Scientist: How does the starting minibinder sit on its target, the bacterial 16S rRNA methyltransferase RsmD?

Target: MRVIAGECGGLALVAPKGSQTRPTTDKVKGAIFGMLGDRGACGRVLDLFAGSGGLGIEALSRGADWCDLVDRAPDAVEAISRNLAHTKLASQARVHRIEVDRFLMLVAEPYDLILCDPPYGLMELPAILARVAHPAVTRDGATVVVEYGRRDEVPVAIGRLRRNRVRVHGDTAVAIYDVVDGPKPGGTE

Starting design: MEKYKGKSPEELYNLFMKRYKEKGSIFAVIALYAQMYAELQSDELFLILMKFIKAVKKEKEKKQ

A model of the two together, with the target as the first chain:
Amino acid sequence: MRVIAGECGGLALVAPKGSQTRPTTDKVKGAIFGMLGDRGACGRVLDLFAGSGGLGIEALSRGADWCDLVDRAPDAVEAISRNLAHTKLASQARVHRIEVDRFLMLVAEPYDLILCDPPYGLMELPAILARVAHPAVTRDGATVVVEYGRRDEVPVAIGRLRRNRVRVHGDTAVAIYDVVDGPKPGGTE
Amino acid sequence: MEKYKGKSPEELYNLFMKRYKEKGSIFAVIALYAQMYAELQSDELFLILMKFIKAVKKEKEKKQ
């Protein structure tokens, strides 16, 4: 696994120890950032279920301003920290060892890009996406990327999220959501 | 309509449980959450939802 493009292109990244983590392949990561274009290269980024940090680090390498990386696993946090040091990106990032749902309640400033690579079949995923849609977490016009198992489902719409695109690579699917304005006062019950 | 205002966290949790028993689907519970959120605008509601989903997950793991 490696950084594909940008300032850190070609640098190798380490995976979390314990081998229970499914890292995003270089091919899938390339497809994600190909679909994102400029949106993957600027602004404030949040990497949920970060694992090695490969998605968030790719965004930073391509020009993103800041990245928060969230994972509850100690091995993931260690791998992220080593990768940030190796790529010299630590000053533009912060690693958080915390549950994703808890972190989403603590967001102080909303993000422009959410990168979300949960364990396949995560029952909590739709609720996490509903919270990601909250204006405290994402700005209007933000982008949310979800990597999931191709046999699983993700919602077409949830809260302010609208699914724009889905691509399948082998057993992996990637959904891209646009974050739209919420309902005006007087909306539905 | 103030269908959900004034209910305790425990009462809101029990509404999630009731919907889950009726529909057998977490997506149906998420749809109910969205209706409640439109009325309540409460961050606490998300925590109640997460508590419920984690409880359902734990019950399914016991049956494996």

Colleague: The structures and changes in binding here are all computed, not measured. Residues numbered up to 64 are the binder's, and higher numbers are the target's. Binder helix 2 lays I26, F27, I30 and Y33 across a nonpolar patch of M123, P126, A127 and A130, while Y37 and loop residue D43 hydrogen-bond to H134. On helix 3, F46 nestles among D101, M105, A127 and R131, and K54 and K57 form salt bridges with D101 and E124, respectively.

Scientist: What comes of I to V at position 26 and F to Y at 46?

Colleague: Predicted binding is much weaker. The shorter V26 nearly loses M123. Y46 keeps its neighbours but adds a hydroxyl that may be costly to bury, and D43 loses its hydrogen bond to H134. Either edit could be responsible.

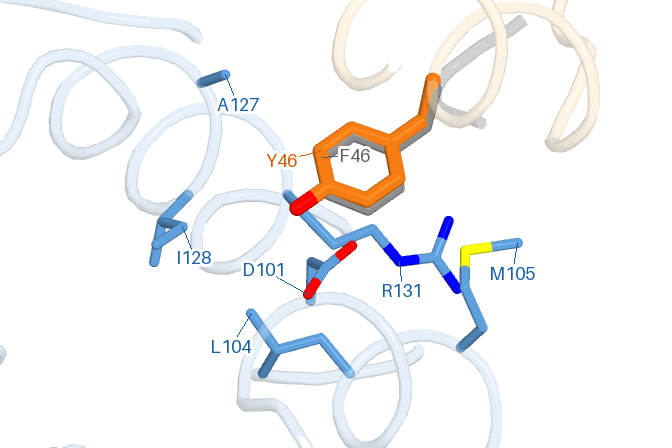
F to Y at 46 near target D101, M105, A127 and R131, with the old side chain gray, the new orange and target residues blue. In every panel, a dashed line is a polar contact in that particular model; some don't hold up in repeat predictions, and the text doesn't count them.

Scientist: And F to W at 27 with I to Y at 30?

Colleague: That ranks far lower. Both larger rings still meet P126, and Y30 keeps A127 while adding a hydrogen bond to the M123 backbone. The contacts don't explain the drop.

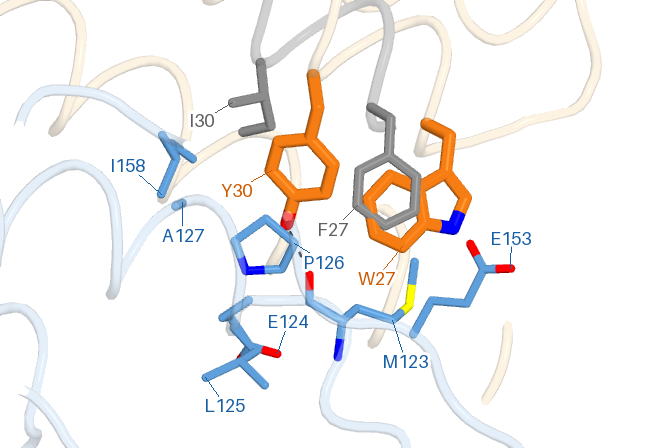
I to Y at 30 and F to W at 27, near target M123, P126 and A127.

Scientist: What about Y to L at 37 and L to E at 47?

Colleague: The ranking hardly moves. H134 loses its hydrogen bonds from both 37 and D43, and E47 only grazes M105, where leucine rested. These contacts appear dispensable.

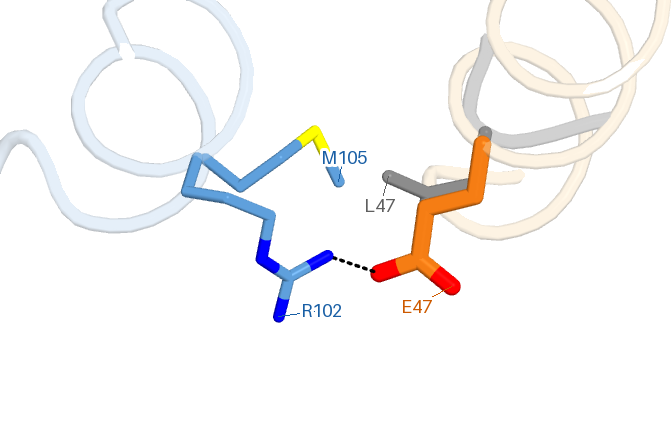
L to E at 47, near target R102 and M105.

Scientist: Suppose the edits are F to L at 46 and L to F at 47?

Colleague: The swap is expected to hurt badly, and the binder cannot be placed reliably. Perhaps a ring at 47, beside M105, cannot replace one reaching between M105, A127 and R131.

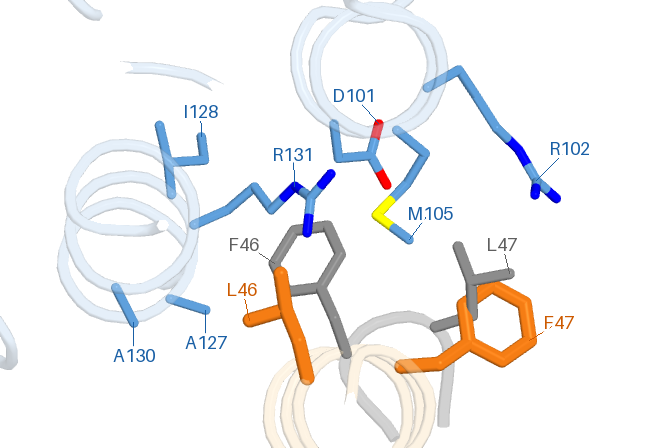
F to L at 46 and L to F at 47, near target M105, A127 and R131.

Scientist: How do Y to Q at 37, F to K at 46, I to N at 53 and K to Y at 57 fare?

Colleague: They rank far lower, with no dependable binding geometry. Plausible costs are a positive charge replacing the ring beside R131 and removal of the charge that paired with E124.

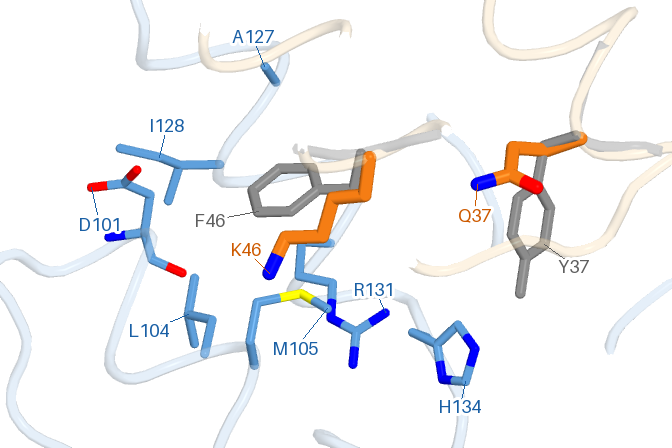
F to K at 46 and Y to Q at 37, overlaid on the earlier pose near target M105, R131 and H134.

Scientist: What follows from L to P at 47 and K to R at 57?

Colleague: They are predicted to improve binding, and both enter the baseline. P47 still meets M105. R57 keeps the E124 salt bridge and also lies against M123, perhaps helped by arginine's reach. Elsewhere, K54 pairs with E99 and F27 reaches P155, although D43's hydrogen bond to H134 goes.

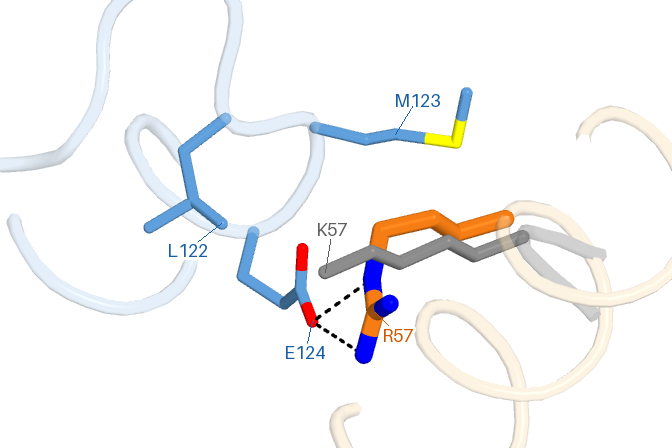
K to R at 57, near target M123 and E124.

Scientist: From there, I to V at 30 and V to A at 56?

Colleague: This ranks higher and becomes the baseline. V30 still covers P126 and A127, and I26 gains P126, while A56 and K60 largely release M123. Smaller side chains may let the helices settle differently.

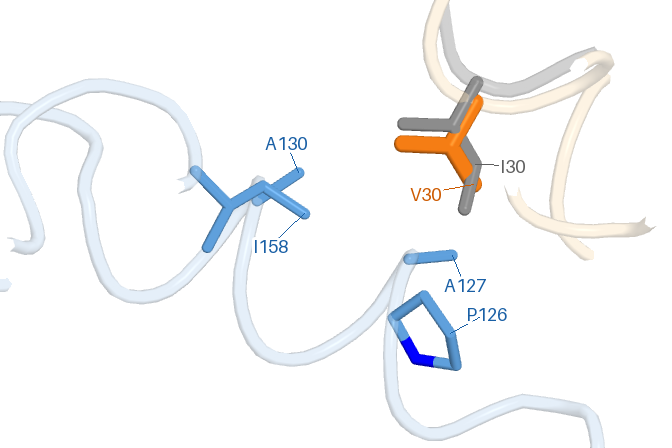
I to V at 30, near target P126 and A127.

Scientist: Take Y to V at 20, I to W at 26, M to K at 50 and A to F at 56.

Colleague: Predicted binding is far weaker, and the placement is uncertain. Y20 on helix 1, I26 and A56 all bordered M123, where new large rings might crowd. M50's uncharged packing against D101 and E124 may also be missed.

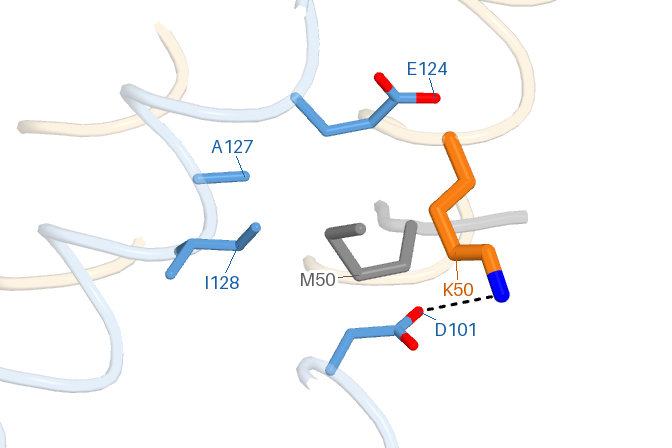
M to K at 50, near target D101 and E124.

Scientist: What of V to F at 30, F to M at 46, P to A at 47 and K to R at 54?

Colleague: They are predicted to impair binding severely. No trustworthy pose emerges, so crowding at P126 and A127, or loss of the ring beside R131, can only be suspected.

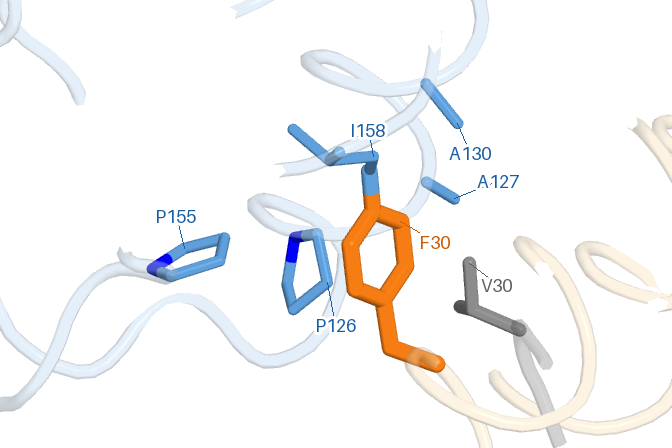
V to F at 30, near target P126, A127 and I158.

Scientist: And Y to Q at 20 with R to F at 57?

Colleague: That trial ranks much lower, without a reliable pose. Y20 only skimmed M123, whereas R57 paired with E124. Phenylalanine cannot form that salt bridge, which seems the likelier cost.

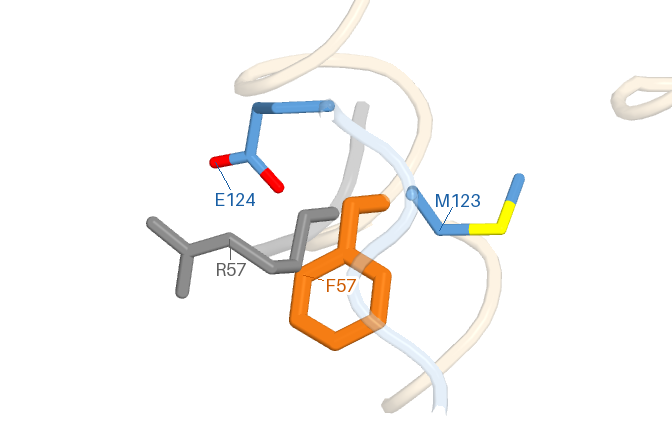
R to F at 57, near target M123 and E124.

Scientist: How about I to M at 53 and K to F at 60?

Colleague: The design is predicted to bind more weakly. Residue 53 keeps E124 but trades M123 for A127, which F46 loses. F60 leans on M123, yet that added nonpolar contact apparently cannot offset the rearrangement.

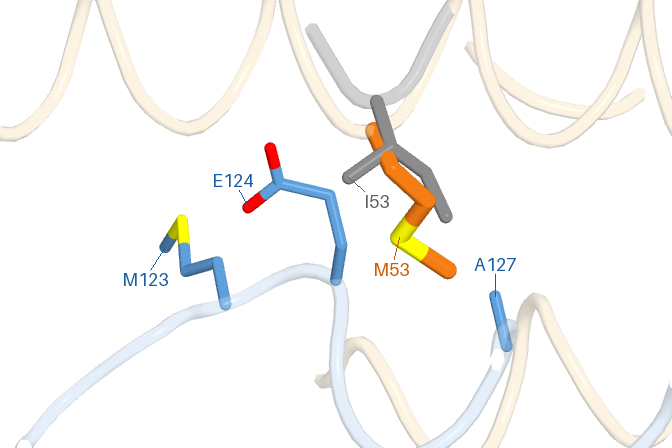
I to M at 53, near target M123, E124 and A127.

Scientist: Consider Q to G at 41, F to Y at 46, M to L at 50 and R to K at 57.

Colleague: Together they are expected to hurt greatly. Loop position 41 stays off the target, and K57 retains E124. Y46 hydrogen-bonds to the A127 backbone but leaves D101, L50 loses E124, and K54's bridge to D101 breaks. Helix 3 seems to fit the acidic patch less well.

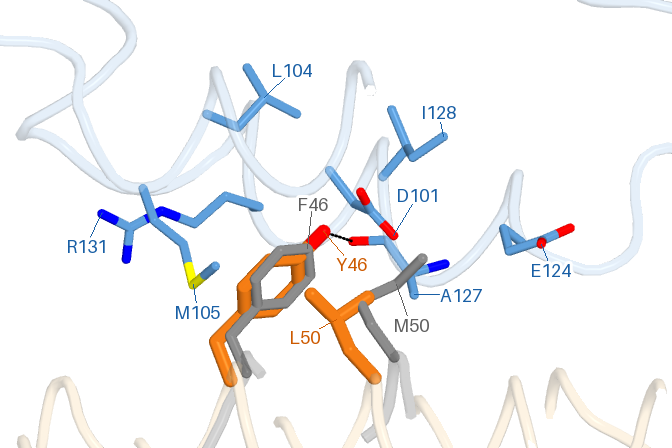
F to Y at 46 and M to L at 50, near target D101, E124 and A127.

Scientist: What happens with F to I at 27, F to Y at 46, P to F at 47 and K to R at 54?

Colleague: Predicted binding is weaker. I27 adds E153 and V154, F47 rests on M105, and R54 bridges to E124 in place of E99. Y46 again exchanges D101 for the backbone hydrogen bond. Tyrosine is a recurring suspect, though never isolated.

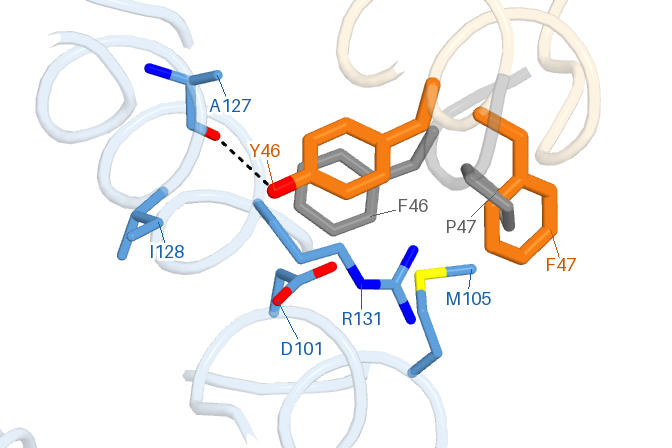
F to Y at 46 and P to F at 47, near target M105, A127 and R131.

Scientist: And F to V at 27 with A to T at 38?

Colleague: The rank is essentially unchanged. V27 keeps P126 but loses P155, and 38 remains off the interface. Position 27 apparently needs no aromatic ring.

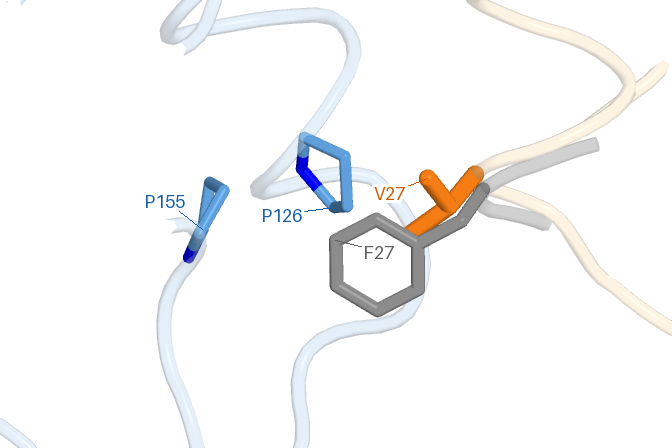
F to V at 27, near target P126 and P155.

Scientist: What about F to S at 27, V to I at 30, R to K at 57 and K to R at 60?

Colleague: That ranks lower. Small, polar S27 gives up P126 and P155, a plausible cost. I30 and K57 keep their partners and R60 reaches M123, but undoing the earlier edits at 30 and 57 may matter too.

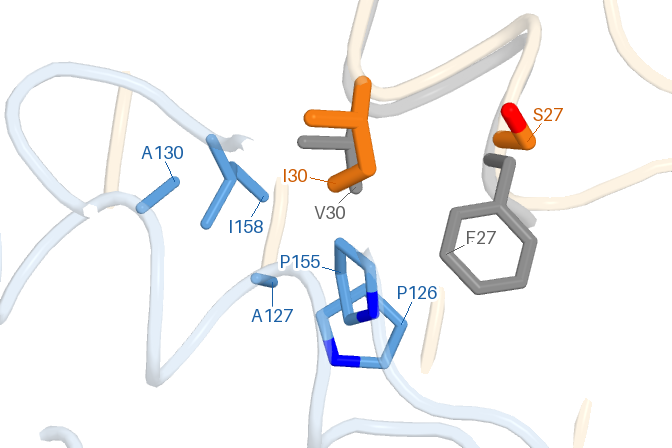
V to I at 30 and F to S at 27, near target P126, A127 and P155.

Scientist: Then Q to R at 41 and I to N at 53?

Colleague: Predicted binding stays about level, so the baseline stands. R41 finds no lasting partner. N53 keeps E124 but loses M123, perhaps offset by Y20 settling against M123 and V30 against I158.

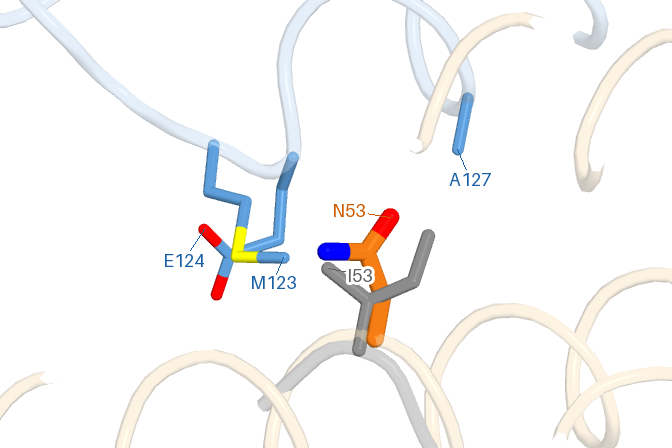
I to N at 53, near target M123 and E124.

Scientist: How do P to A at 9, F to L at 27, A to L at 34 and K to R at 54 compare?

Colleague: The design is predicted to bind more tightly, and all these edits join the baseline. A9 is off the interface, L27 preserves the contacts with P126 and P155, and L34 newly brushes A130, I158 and G159. R54 bridges to E124 as well as E99 and D101. Its broad charged group plausibly suits that cluster, but it also appears in lower-ranked variants and cannot take sole credit.

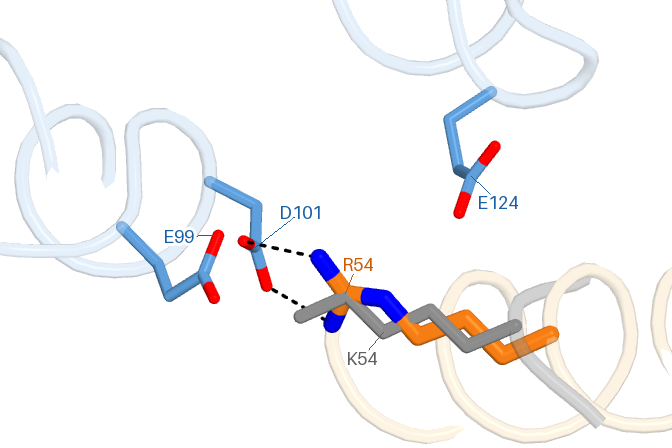
K to R at 54, near target E99, D101 and E124.

Scientist: And V to Y at 30, Y to N at 37, D to Y at 43 and A to V at 56?

Colleague: That ranks far lower, with no credible placement. Contacts from 37 to H134 and from 43 to M105 may be disturbed, but I suspect tyrosine is too bulky where valine met P126, A127 and I158.

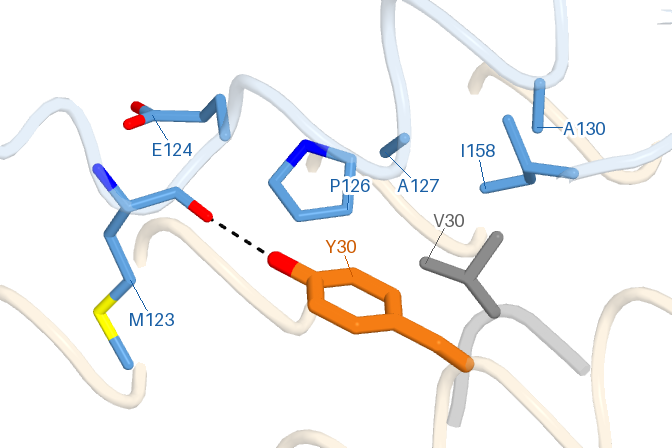
V to Y at 30, near target P126, A127 and I158.

Scientist: Which design is best overall?

Colleague: The current baseline, which ranks far above the start. It carries A9, L27, V30, L34, P47, R54, A56 and R57.

Final design: MEKYKGKSAEELYNLFMKRYKEKGSILAVVALYLQMYAELQSDELFPILMKFIRAARKEKEKKQ

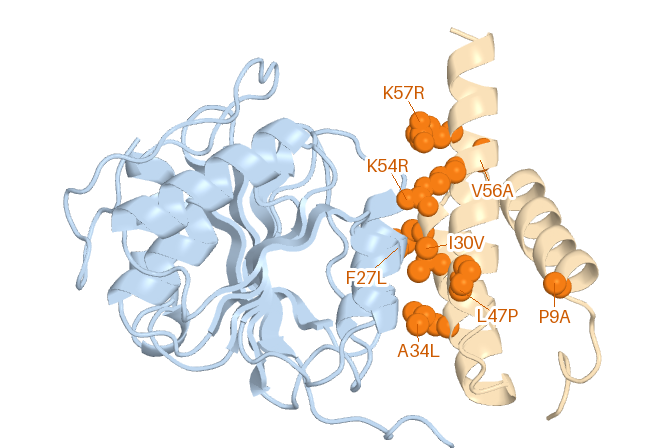
The final complex, with the target pale blue, the binder pale orange and side chains that differ from the start as orange spheres.

Scientist: So what does this target want from a binder?

Colleague: The edits come in groups, so each preference is an inference. The predictions favor moderately sized nonpolar side chains on helix 2: isoleucine at 26 against M123, leucine at 27 against P126 and P155, and valine at 30 against P126, A127 and I158. On helix 3 they favor phenylalanine at 46 between M105, A127 and R131, methionine at 50, and positive charges, arginine in the best design, at 54 and 57 facing the acidic E99, D101 and E124.

The hydrogen bonds to H134 seem to matter less, and 47 accepts varied side chains. The predictions argue against an aromatic ring at 30 or replacing F46, since every variant doing either ranks lower, even with an added hydrogen bond. They also disfavor removing the charge at 57 and, more tentatively, placing a small polar residue at 27.